# Substitutions in a minibinder against a FAS1 domain-containing protein

The target is a FAS1 domain-containing protein from Oscillatoriales.

Target sequence: MTDTLKQPDRPLTIFAPTNQAFQKNPVSAQLLQPQNKEKLARVLKYHTIASLVTPEDVDRGTIKTVEGSTVKISVTPEGVVINDKIKTVKPSIEASNGVIVRIDNLLLPPDFGNW

Starting binder: SEEYLKYLEEEISEEELRKGLQELKPQFIRQIFGEPENLKQAEIVIDAIIEIIEDYLLEQAKDPNADFIFKGPDGKPVFRVKGGKIYRIKPKQQ

Structure prediction before any mutation:
């Protein structure tokens, strides 16, 4: 394999709430109940992007999640903000391609209230 | 001398992919939750994430032009999706 470690990379980016962020949102307790397994999976798909978040994605301001709805992404002096209020948290989980990014609250799809 | 890590690749089935992802579960729990107080809740979340990753890799495998490496939570190569197939990656033994 010539230049095998330089092949195209299609990493998966997962926005992962910190333990504290996950516990403080009362929706989390509901999603963890056994009857809500499919709802939990859909919410976690909304935390998932099938590509790296690039500077071009940030300039465009939105990216489609695996769930299908978009997240709005913006850069502020304080860091990256998702959907105007959810912030990335340092230290991020180090992955060589940015696969897991810690955030300070749970992301809910726009139509979550209608489930 | 070379700085590259050399790899061996073995084609795997969907069932073998699922088992391989489940082997990463402790690493995912550690990386996402650290040392969770409620391990059962952490496992529920990680099982759902693993299903998302499995579905993603299987969907990418439908693209015959796909050729990329999936790295585990520790950043090390674990699977390769290439030419409509999925491979397990193992470092060569010296």
């Amino acid at each position: 394999m010539t230049d095998t470690l330089k092949q195209p990379d299609r990493p998966l980016t997962i926005f992962a709430p910190t333990n504290q962020a996950f516990q403080k949102n009362p929706v989390s307790a509901q999603l963890l109940q056994p009857q809500n397994k499919e709802k939990l999976a859909r919410v976690l798909k909304y935390h998932t992007i099938a590509s790296l978040v690039t500077p071009e994605d940030v300039d465009r301001g939105t990216i489609k999640t695996v769930e299908g709805s978009t997240v709005k992404i913006s850069v502020t002096p304080e860091g990256v903000v998702i959907n105007d209020k959810i912030k990335t948290v340092k230290p991020s989980i180090e992955a060589s391609n940015g696969v897991i990014v810690r955030i300070d609250n749970l992301l809910l799809p726009p139509d979550f209230g209608n489930w | 001398s070379e700085e590259y890590l050399k790899y061996l690749e073995e084609e795997i089935s969907e069932e073998e992919l699922r088992k391989g992802l489940q082997e990463l579960k402790p690493q995912f729990i550690r990386q996402i939750f650290g040392e969770p107080e409620n391990l059962k809740q952490a496992e529920i979340v990680i099982d759902a994430i693993i299903e998302i990753i499995e579905d993603y890799l299987l969907e990418q495998a439908k693209d015959p032009n796909a050729d990329f490496i999936f790295k585990g939570p520790d950043g090390k190569p674990v699977f390769r999706v290439k030419g409509g197939k999925i491979y397990r990656i193992k470092p060569k033994q010296q």

Every structure here, like every gain, loss or tie in binding, is computed rather than measured.

## Candidate 1

The binder's Arg80, in strand 3, has no stable target contact. Does p.Arg80Gln compromise binding relative to the starting design?

Prediction: No, it roughly matches it. Glutamine also finds no partner, so the charge seems dispensable here. The starting design remains the current lead until a candidate beats it.

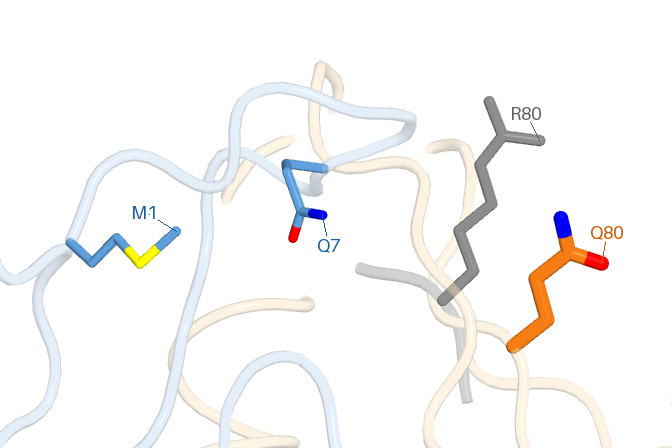
The p.Arg80Gln site, with the old side chain gray, the new one orange, and target Met1 and Gln7 blue. These views use one predicted model apiece and draw its polar contacts as dashes; the text goes by what most predictions agree on, which may be fewer bonds.

## Candidate 2

The binder's Phe33 (helix 1) meets target Asn19 through packing and a backbone hydrogen bond. Its Ala66 (loop) grazes target Arg10, which its Phe68 (strand 2) rests against. With p.Phe33Val, p.Ala66Asp and p.Phe68Leu, does binding go down?

Prediction: Yes, it is expected to drop sharply. No reliable pose emerges. Losing both aromatic rings may remove needed packing, but no substitution can be singled out.

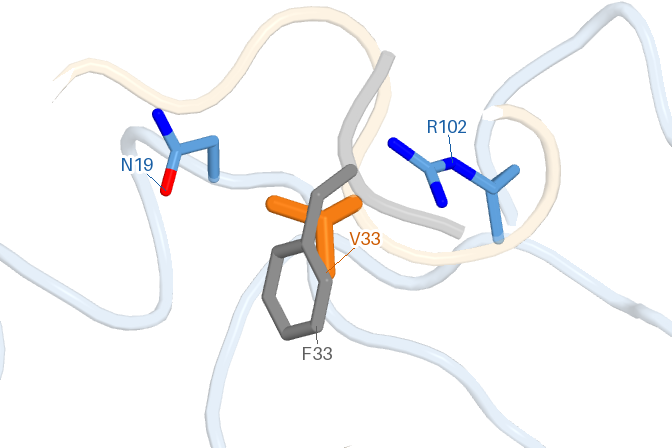
The p.Phe33Val site with target Asn19 and Arg102.

## Candidate 3

The binder's Phe33, Ile44 (helix 2) and Phe68 touch target Asn19, Leu32 and Arg10, respectively. Do p.Phe33Met, p.Ile44Val and p.Phe68Tyr together weaken or strengthen the association?

Prediction: They weaken the modelled association. Met33 keeps the old contacts and Tyr68 adds target Pro11, but Val44 only brushes target Leu32 and Leu40. Binder Gln31 and Val45 lose target Ile93 and Leu44, so thinner packing may be responsible.

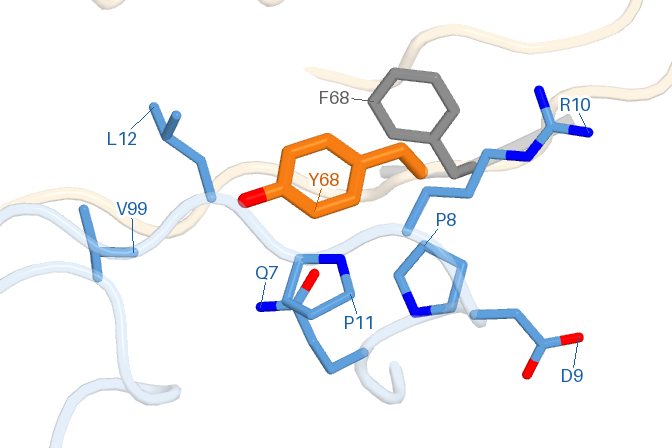
The p.Phe68Tyr site with target Arg10 and Pro11.

## Candidate 4

The binder's Ile32 (helix 1) lies against target Ile100, and its Ile52 (helix 2) against target Leu44 and Lys45. Its Asp67 (strand 2) has no lasting contact. Verdict on p.Ile32Leu, p.Ile52Leu and p.Asp67Glu?

Prediction: Detrimental. Leu32 adds target Ala16 and a backbone hydrogen bond to target Arg102, and Glu67 grazes target Pro8. However, Leu52 trades target Leu44 for Thr48, and binder Val45 also loses that leucine. Altered branching may loosen helix 2's fit.

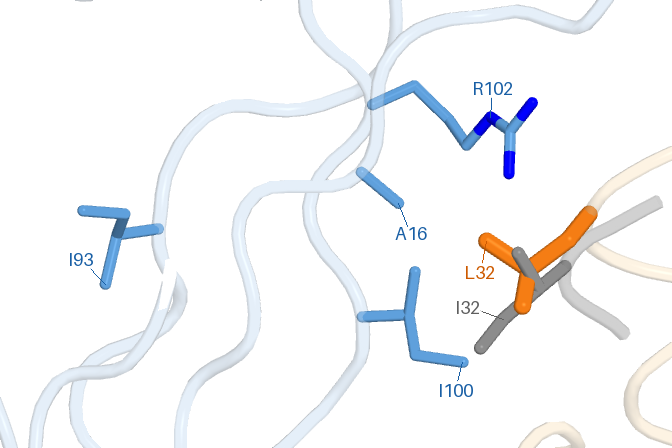
The p.Ile32Leu site with target Ala16, Ile100 and Arg102.

## Candidate 5

The binder's Leu5, in a loop, makes no persistent target contact. Is p.Leu5Pro expected to keep, gain or lose binding?

Prediction: Likely to keep it. Pro5 is equally unengaged, although binder Ile32 picks up target Ala16. The loop apparently tolerates proline's restricted backbone.

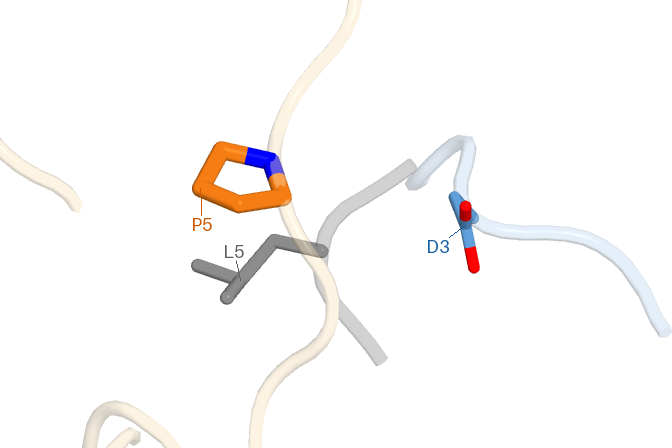
The p.Leu5Pro site with target Asp3.

## Candidate 6

The binder's Asp63, in a loop, forms a salt bridge with target Arg10. Does p.Asp63Arg favour binding or disfavour it?

Prediction: It disfavours computed binding. Arg63 finds no partner and binder Gln60 loses its hydrogen bond to target Arg10, plausibly through charge repulsion. New packing of binder Ile32 and Ile69 against target Ala16 and Leu5 does not compensate.

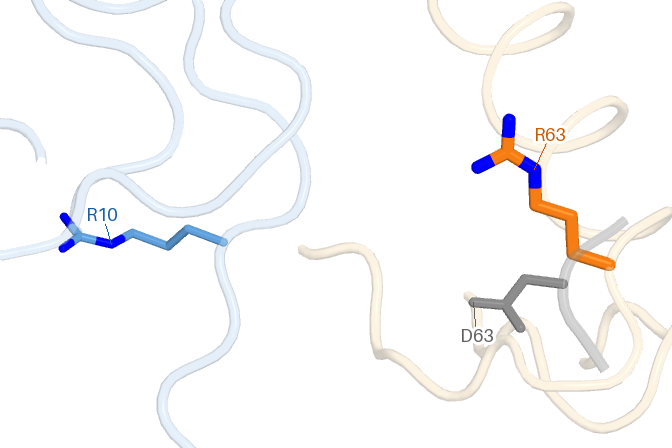
The p.Asp63Arg site with target Arg10.

## Candidate 7

The binder's Gln31, in helix 1, leans on target Ile93. Does p.Gln31Arg compromise binding relative to the current lead?

Prediction: No, the two come out about level. Arg31 keeps the contact, probably because its aliphatic stem serves as glutamine's does.

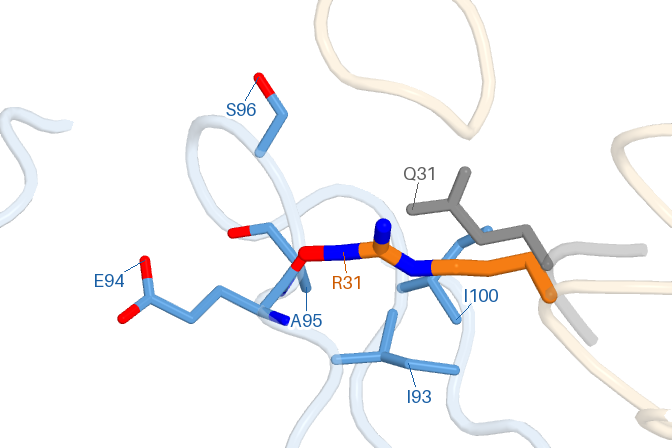
The p.Gln31Arg site with target Ile93 and Ile100.

## Candidate 8

The binder's Ile52 sits against target Leu44 and Lys45, while its Asp67 and Arg80 lack stable contacts. With p.Ile52Tyr, p.Asp67Asn and p.Arg80Glu, does binding go down?

Prediction: Yes, modelled binding falls steeply, leaving no trustworthy pose. Tyrosine may be too bulky for isoleucine's place, though the accompanying charge changes could contribute.

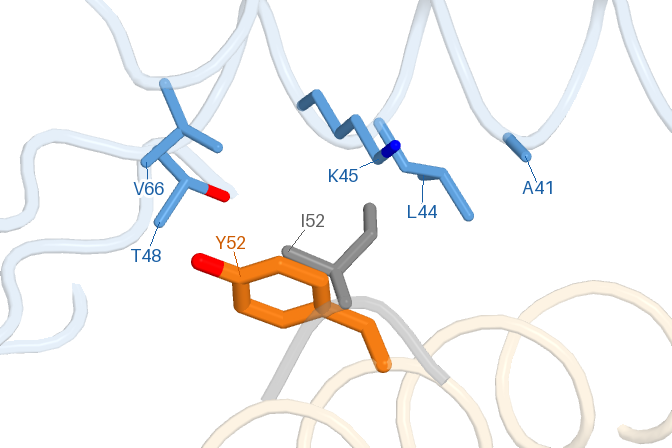
The p.Ile52Tyr site with target Leu44, Lys45 and Thr48.

## Candidate 9

The binder's Pro73, in a loop, skims target Glu94; its Leu5 and Arg80 are unengaged. Do p.Leu5Phe, p.Pro73Tyr and p.Arg80Glu weaken or strengthen the association?

Prediction: They are expected to weaken it. Phe5 and Glu80 stay unengaged, while Tyr73 settles against target Ile93 and Ile100. The pose shifts and binder Gln31 and Ile32 lose those same partners, suggesting that the ring competes with helix 1.

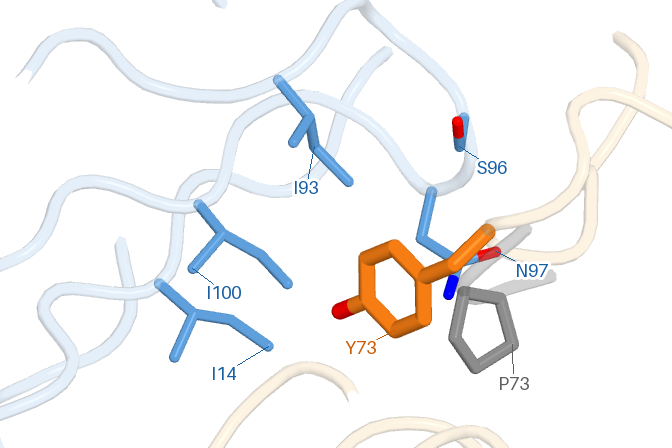
The p.Pro73Tyr site with target Ile93 and Ile100.

## Candidate 10

The binder's Val45 (helix 2) contacts target Phe22 and Leu44, its Ile52 target Leu44 and Lys45, and its Phe68 target Arg10. Verdict on p.Val45Asn, p.Ile52Tyr and p.Phe68Tyr?

Prediction: Strongly detrimental, with no dependable pose. A polar amide facing hydrophobic residues and extra bulk at position 52 are both plausible causes.

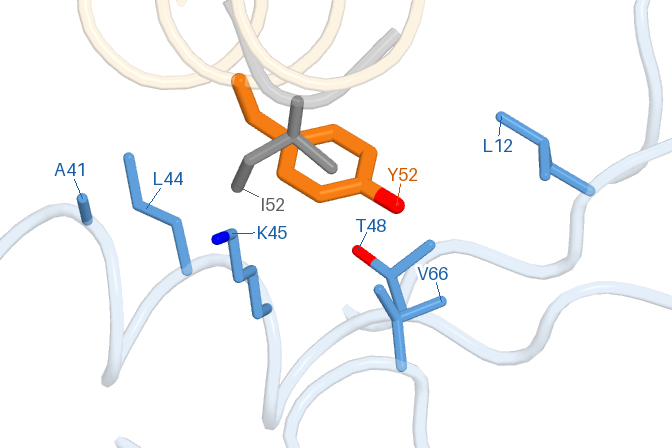
The p.Ile52Tyr site with target Leu12, Leu44 and Lys45.

## Candidate 11

The binder's Tyr7 and Glu9 (strand 1) have no regular target partners; its Asp63 pairs with target Arg10. Should p.Tyr7Arg, p.Glu9Gln and p.Asp63Ile keep, gain or lose binding?

Prediction: Likely to lose binding. None of the new residues engages the target. Binder Ile32 gains target Ala16, but binder Gln31 loses target Ile93. The missing salt bridge may contribute.

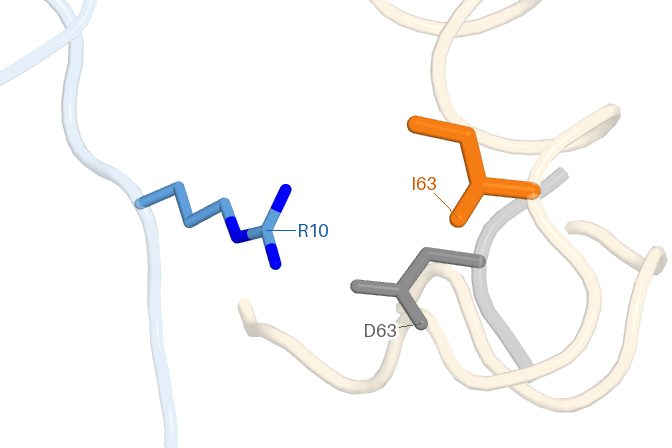
The p.Asp63Ile site with target Arg10.

## Candidate 12

The binder's loop residue Ala66 just reaches target Arg10. Does p.Ala66Arg favour binding or disfavour it?

Prediction: It disfavours modelled binding. Arg66 holds no contact, and target Arg10 loses its hydrogen bonds with binder Tyr56 and Gln60 and its salt bridge with binder Asp63. A nearby positive charge probably unsettles this network.

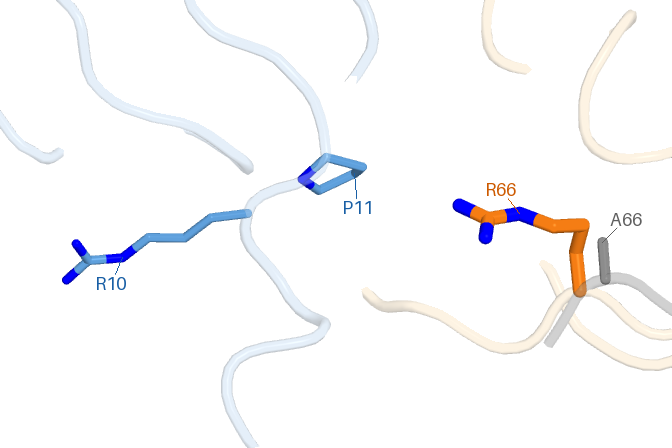
The p.Ala66Arg site with target Arg10 and Pro11.

## Candidate 13

The binder's Phe33 engages target Asn19, its Ala66 grazes target Arg10, and its Ile69 (strand 2) lacks a stable partner. Do p.Phe33His, p.Ala66Leu and p.Ile69Leu compromise binding?

Prediction: No, they roughly match the current lead. Leu66 packs against target Arg10, Leu69 makes a backbone hydrogen bond to target Asn97, and binder Glu51 pairs with target Lys37. These gains may offset losses: His33 only skims target Pro17 to Asn19, binder Val45 leaves target Leu44, and binder Asp63 loses its salt bridge.

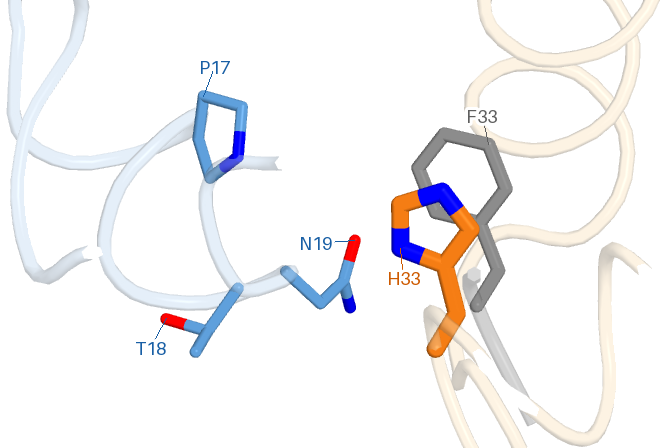
The p.Phe33His site with target Pro17, Thr18 and Asn19.

## Candidate 14

The binder's Tyr56, in helix 2, hydrogen-bonds to the backbone of target Arg10 and rests on target Leu12 and Ala50. With p.Tyr56Gln, does binding go down?

Prediction: No, computed binding goes up, and this becomes the current lead. Gln56 lies against target Leu12 and Val66, and binder Ile32 gains target Ala16. Yet binder Gln31 loses target Ile93, and binder Gln60 and Asp63 lose their polar links to target Arg10. A slimmer side chain may seat better, but the contacts do not clearly explain the gain.

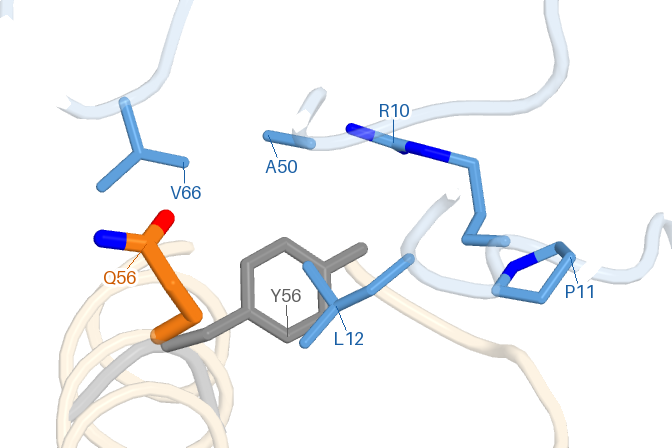
The p.Tyr56Gln site with target Arg10, Leu12, Ala50 and Val66.

## Candidate 15

The binder's Asp67 now touches target Gln7, while its Glu54 (helix 2) and Gly72 (strand 2) lack lasting contacts. Do p.Glu54Arg, p.Asp67Glu and p.Gly72His weaken or strengthen the association?

Prediction: They greatly strengthen the modelled association, and all are carried forward. His72 makes a backbone hydrogen bond to target Ser96, Glu67 retains target Gln7, and Arg54 stays unengaged. Binder Gln60 gains packing on target Arg10, while binder Ile32 and Ile53 release target Ala16 and Leu12. Replacing flexible glycine may steady strand 2, though the credit belongs to the set.

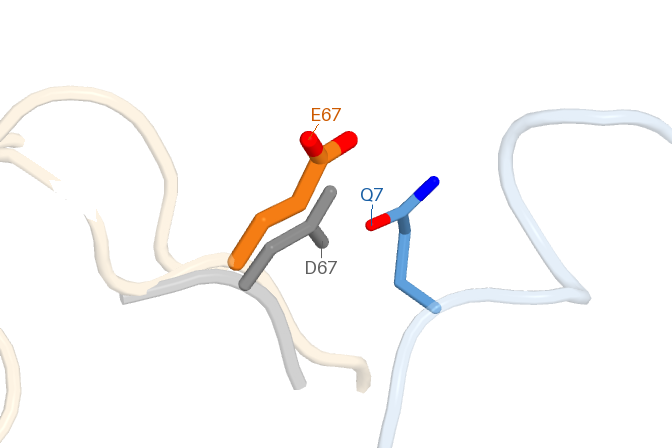
The p.Asp67Glu site with target Gln7.

## Candidate 16

The binder's Ile44 and Gln56 rest against target Leu32 and Val66, respectively; its Asp63 now only brushes target Arg10. Verdict on p.Ile44Phe, p.Gln56Ala and p.Asp63His?

Prediction: Strongly detrimental. Without a credible pose, crowding at position 44 and lost packing at 56 remain conjectures.

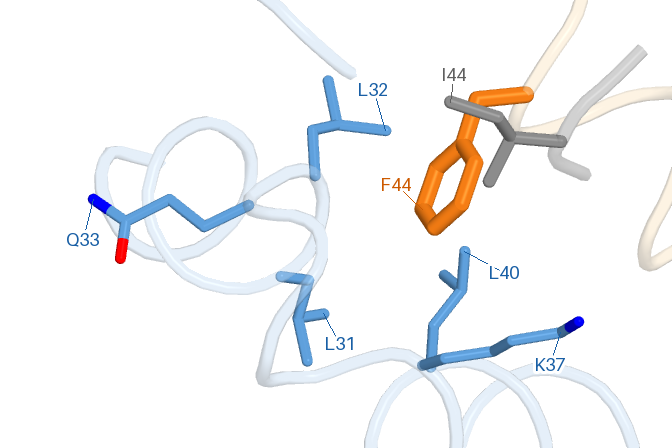
The p.Ile44Phe site with target Leu32, Lys37 and Leu40.

## Candidate 17

The binder's Ile49, in helix 2, lightly touches target Ile14 and Leu44. Is p.Ile49Phe expected to keep, gain or lose binding?

Prediction: Likely to lose a great deal. Phe49 packs against both, and binder Gln31 reaches target Ile100 but loses its backbone hydrogen bond to target Arg102. Binder Gln60 and Phe68 lose target Arg10 and Asp9, respectively. The ring may act as a wedge, improving local contact at the wider interface's expense.

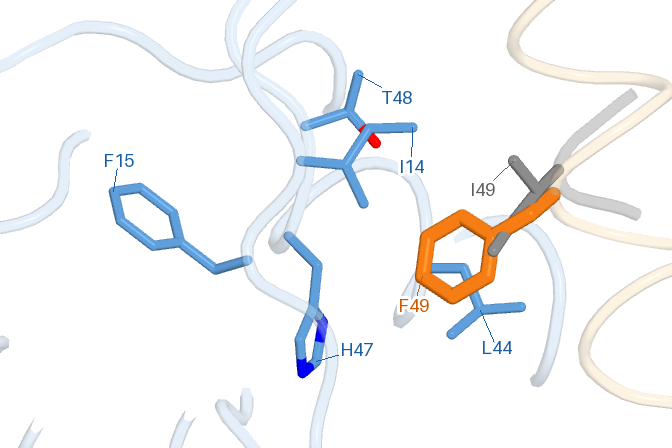
The p.Ile49Phe site with target Ile14 and Leu44.

## Candidate 18

The binder's Phe33 has a backbone hydrogen bond to target Asn19, and its Phe70 (strand 2) contacts target Asn97. Its Arg80 now packs against target Thr4 and hydrogen-bonds to that residue's backbone. Do p.Phe33Leu, p.Phe70Leu and p.Arg80Lys favour binding or disfavour it?

Prediction: They strongly disfavour computed binding. Leu70 keeps its partner, but Leu33 merely grazes target Asn19 and Arg102, Lys80 disengages, and binder Glu67 loses target Gln7. These losses seem to outweigh new contacts from binder Glu35 and Ile49 to target Asn19 and Leu44.

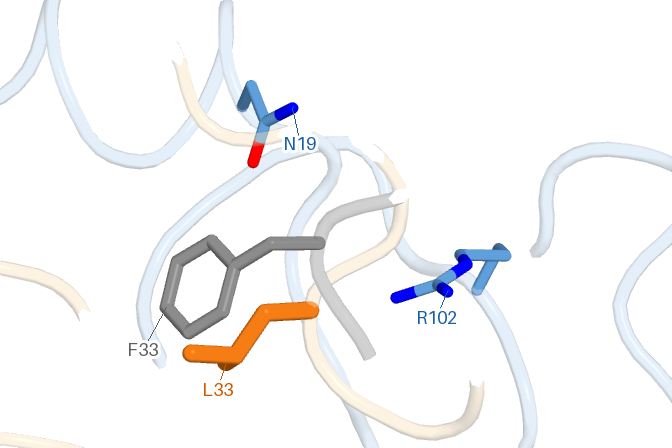
The p.Phe33Leu site with target Asn19 and Arg102.

## Candidate 19

The binder's Ile32 lies on target Ile100 and makes a backbone hydrogen bond to target Arg102. Does p.Ile32Leu compromise binding?

Prediction: No, it about equals the current lead, which is retained. Leu32 preserves both interactions, suggesting that either aliphatic shape fits.

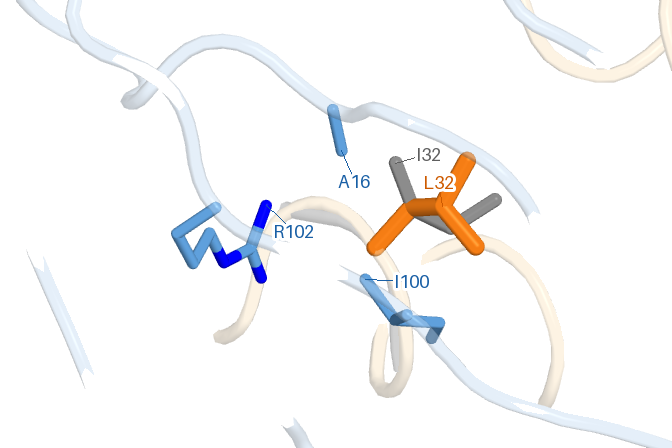
The p.Ile32Leu site with target Ala16, Ile100 and Arg102.

## What this target wants

The best design carries p.Glu54Arg, p.Tyr56Gln, p.Asp67Glu and p.Gly72His. Its interface is confidently modelled, and it is predicted to bind far better than the starting design.

Final binder: SEEYLKYLEEEISEEELRKGLQELKPQFIRQIFGEPENLKQAEIVIDAIIEIIRDQLLEQAKDPNAEFIFKHPDGKPVFRVKGGKIYRIKPKQQ

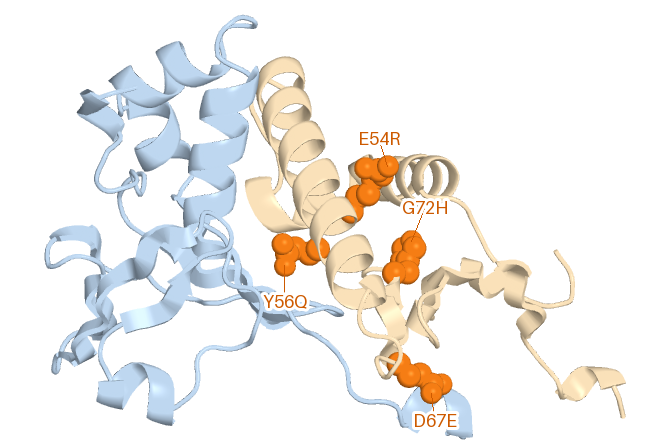
The final complex, with the target pale blue, the binder pale orange and substituted side chains as orange spheres.

The predictions favour aliphatic side chains at binder positions 44, 45, 49 and 52, facing target Ile14, Phe22, Leu32 and Leu44, and glutamine over tyrosine at 56, against target Val66. Binder positions 31 to 33 supply backbone hydrogen bonds to target Arg102 and Asn19. Isoleucine or leucine suits 32, and phenylalanine is the safest choice at 33, although it is never varied alone.

Binder strand 2 contributes packing from Glu67 to Phe70 against target Leu5, Gln7, Asp9, Arg10 and Asn97, and backbone hydrogen bonds from binder Lys71 and His72 to target Ser96. Binder Arg54, Glu67 and His72 are favoured as a group, and binder Arg80 seems worth keeping once it reaches target Thr4.

The predictions discourage arginine at binder positions 63 and 66, near target Arg10, and phenylalanine at binder position 49. Less certainly, since the evidence comes from combined substitutions, they also discourage aromatic rings at 44, 52 and 73 and a polar residue at 45.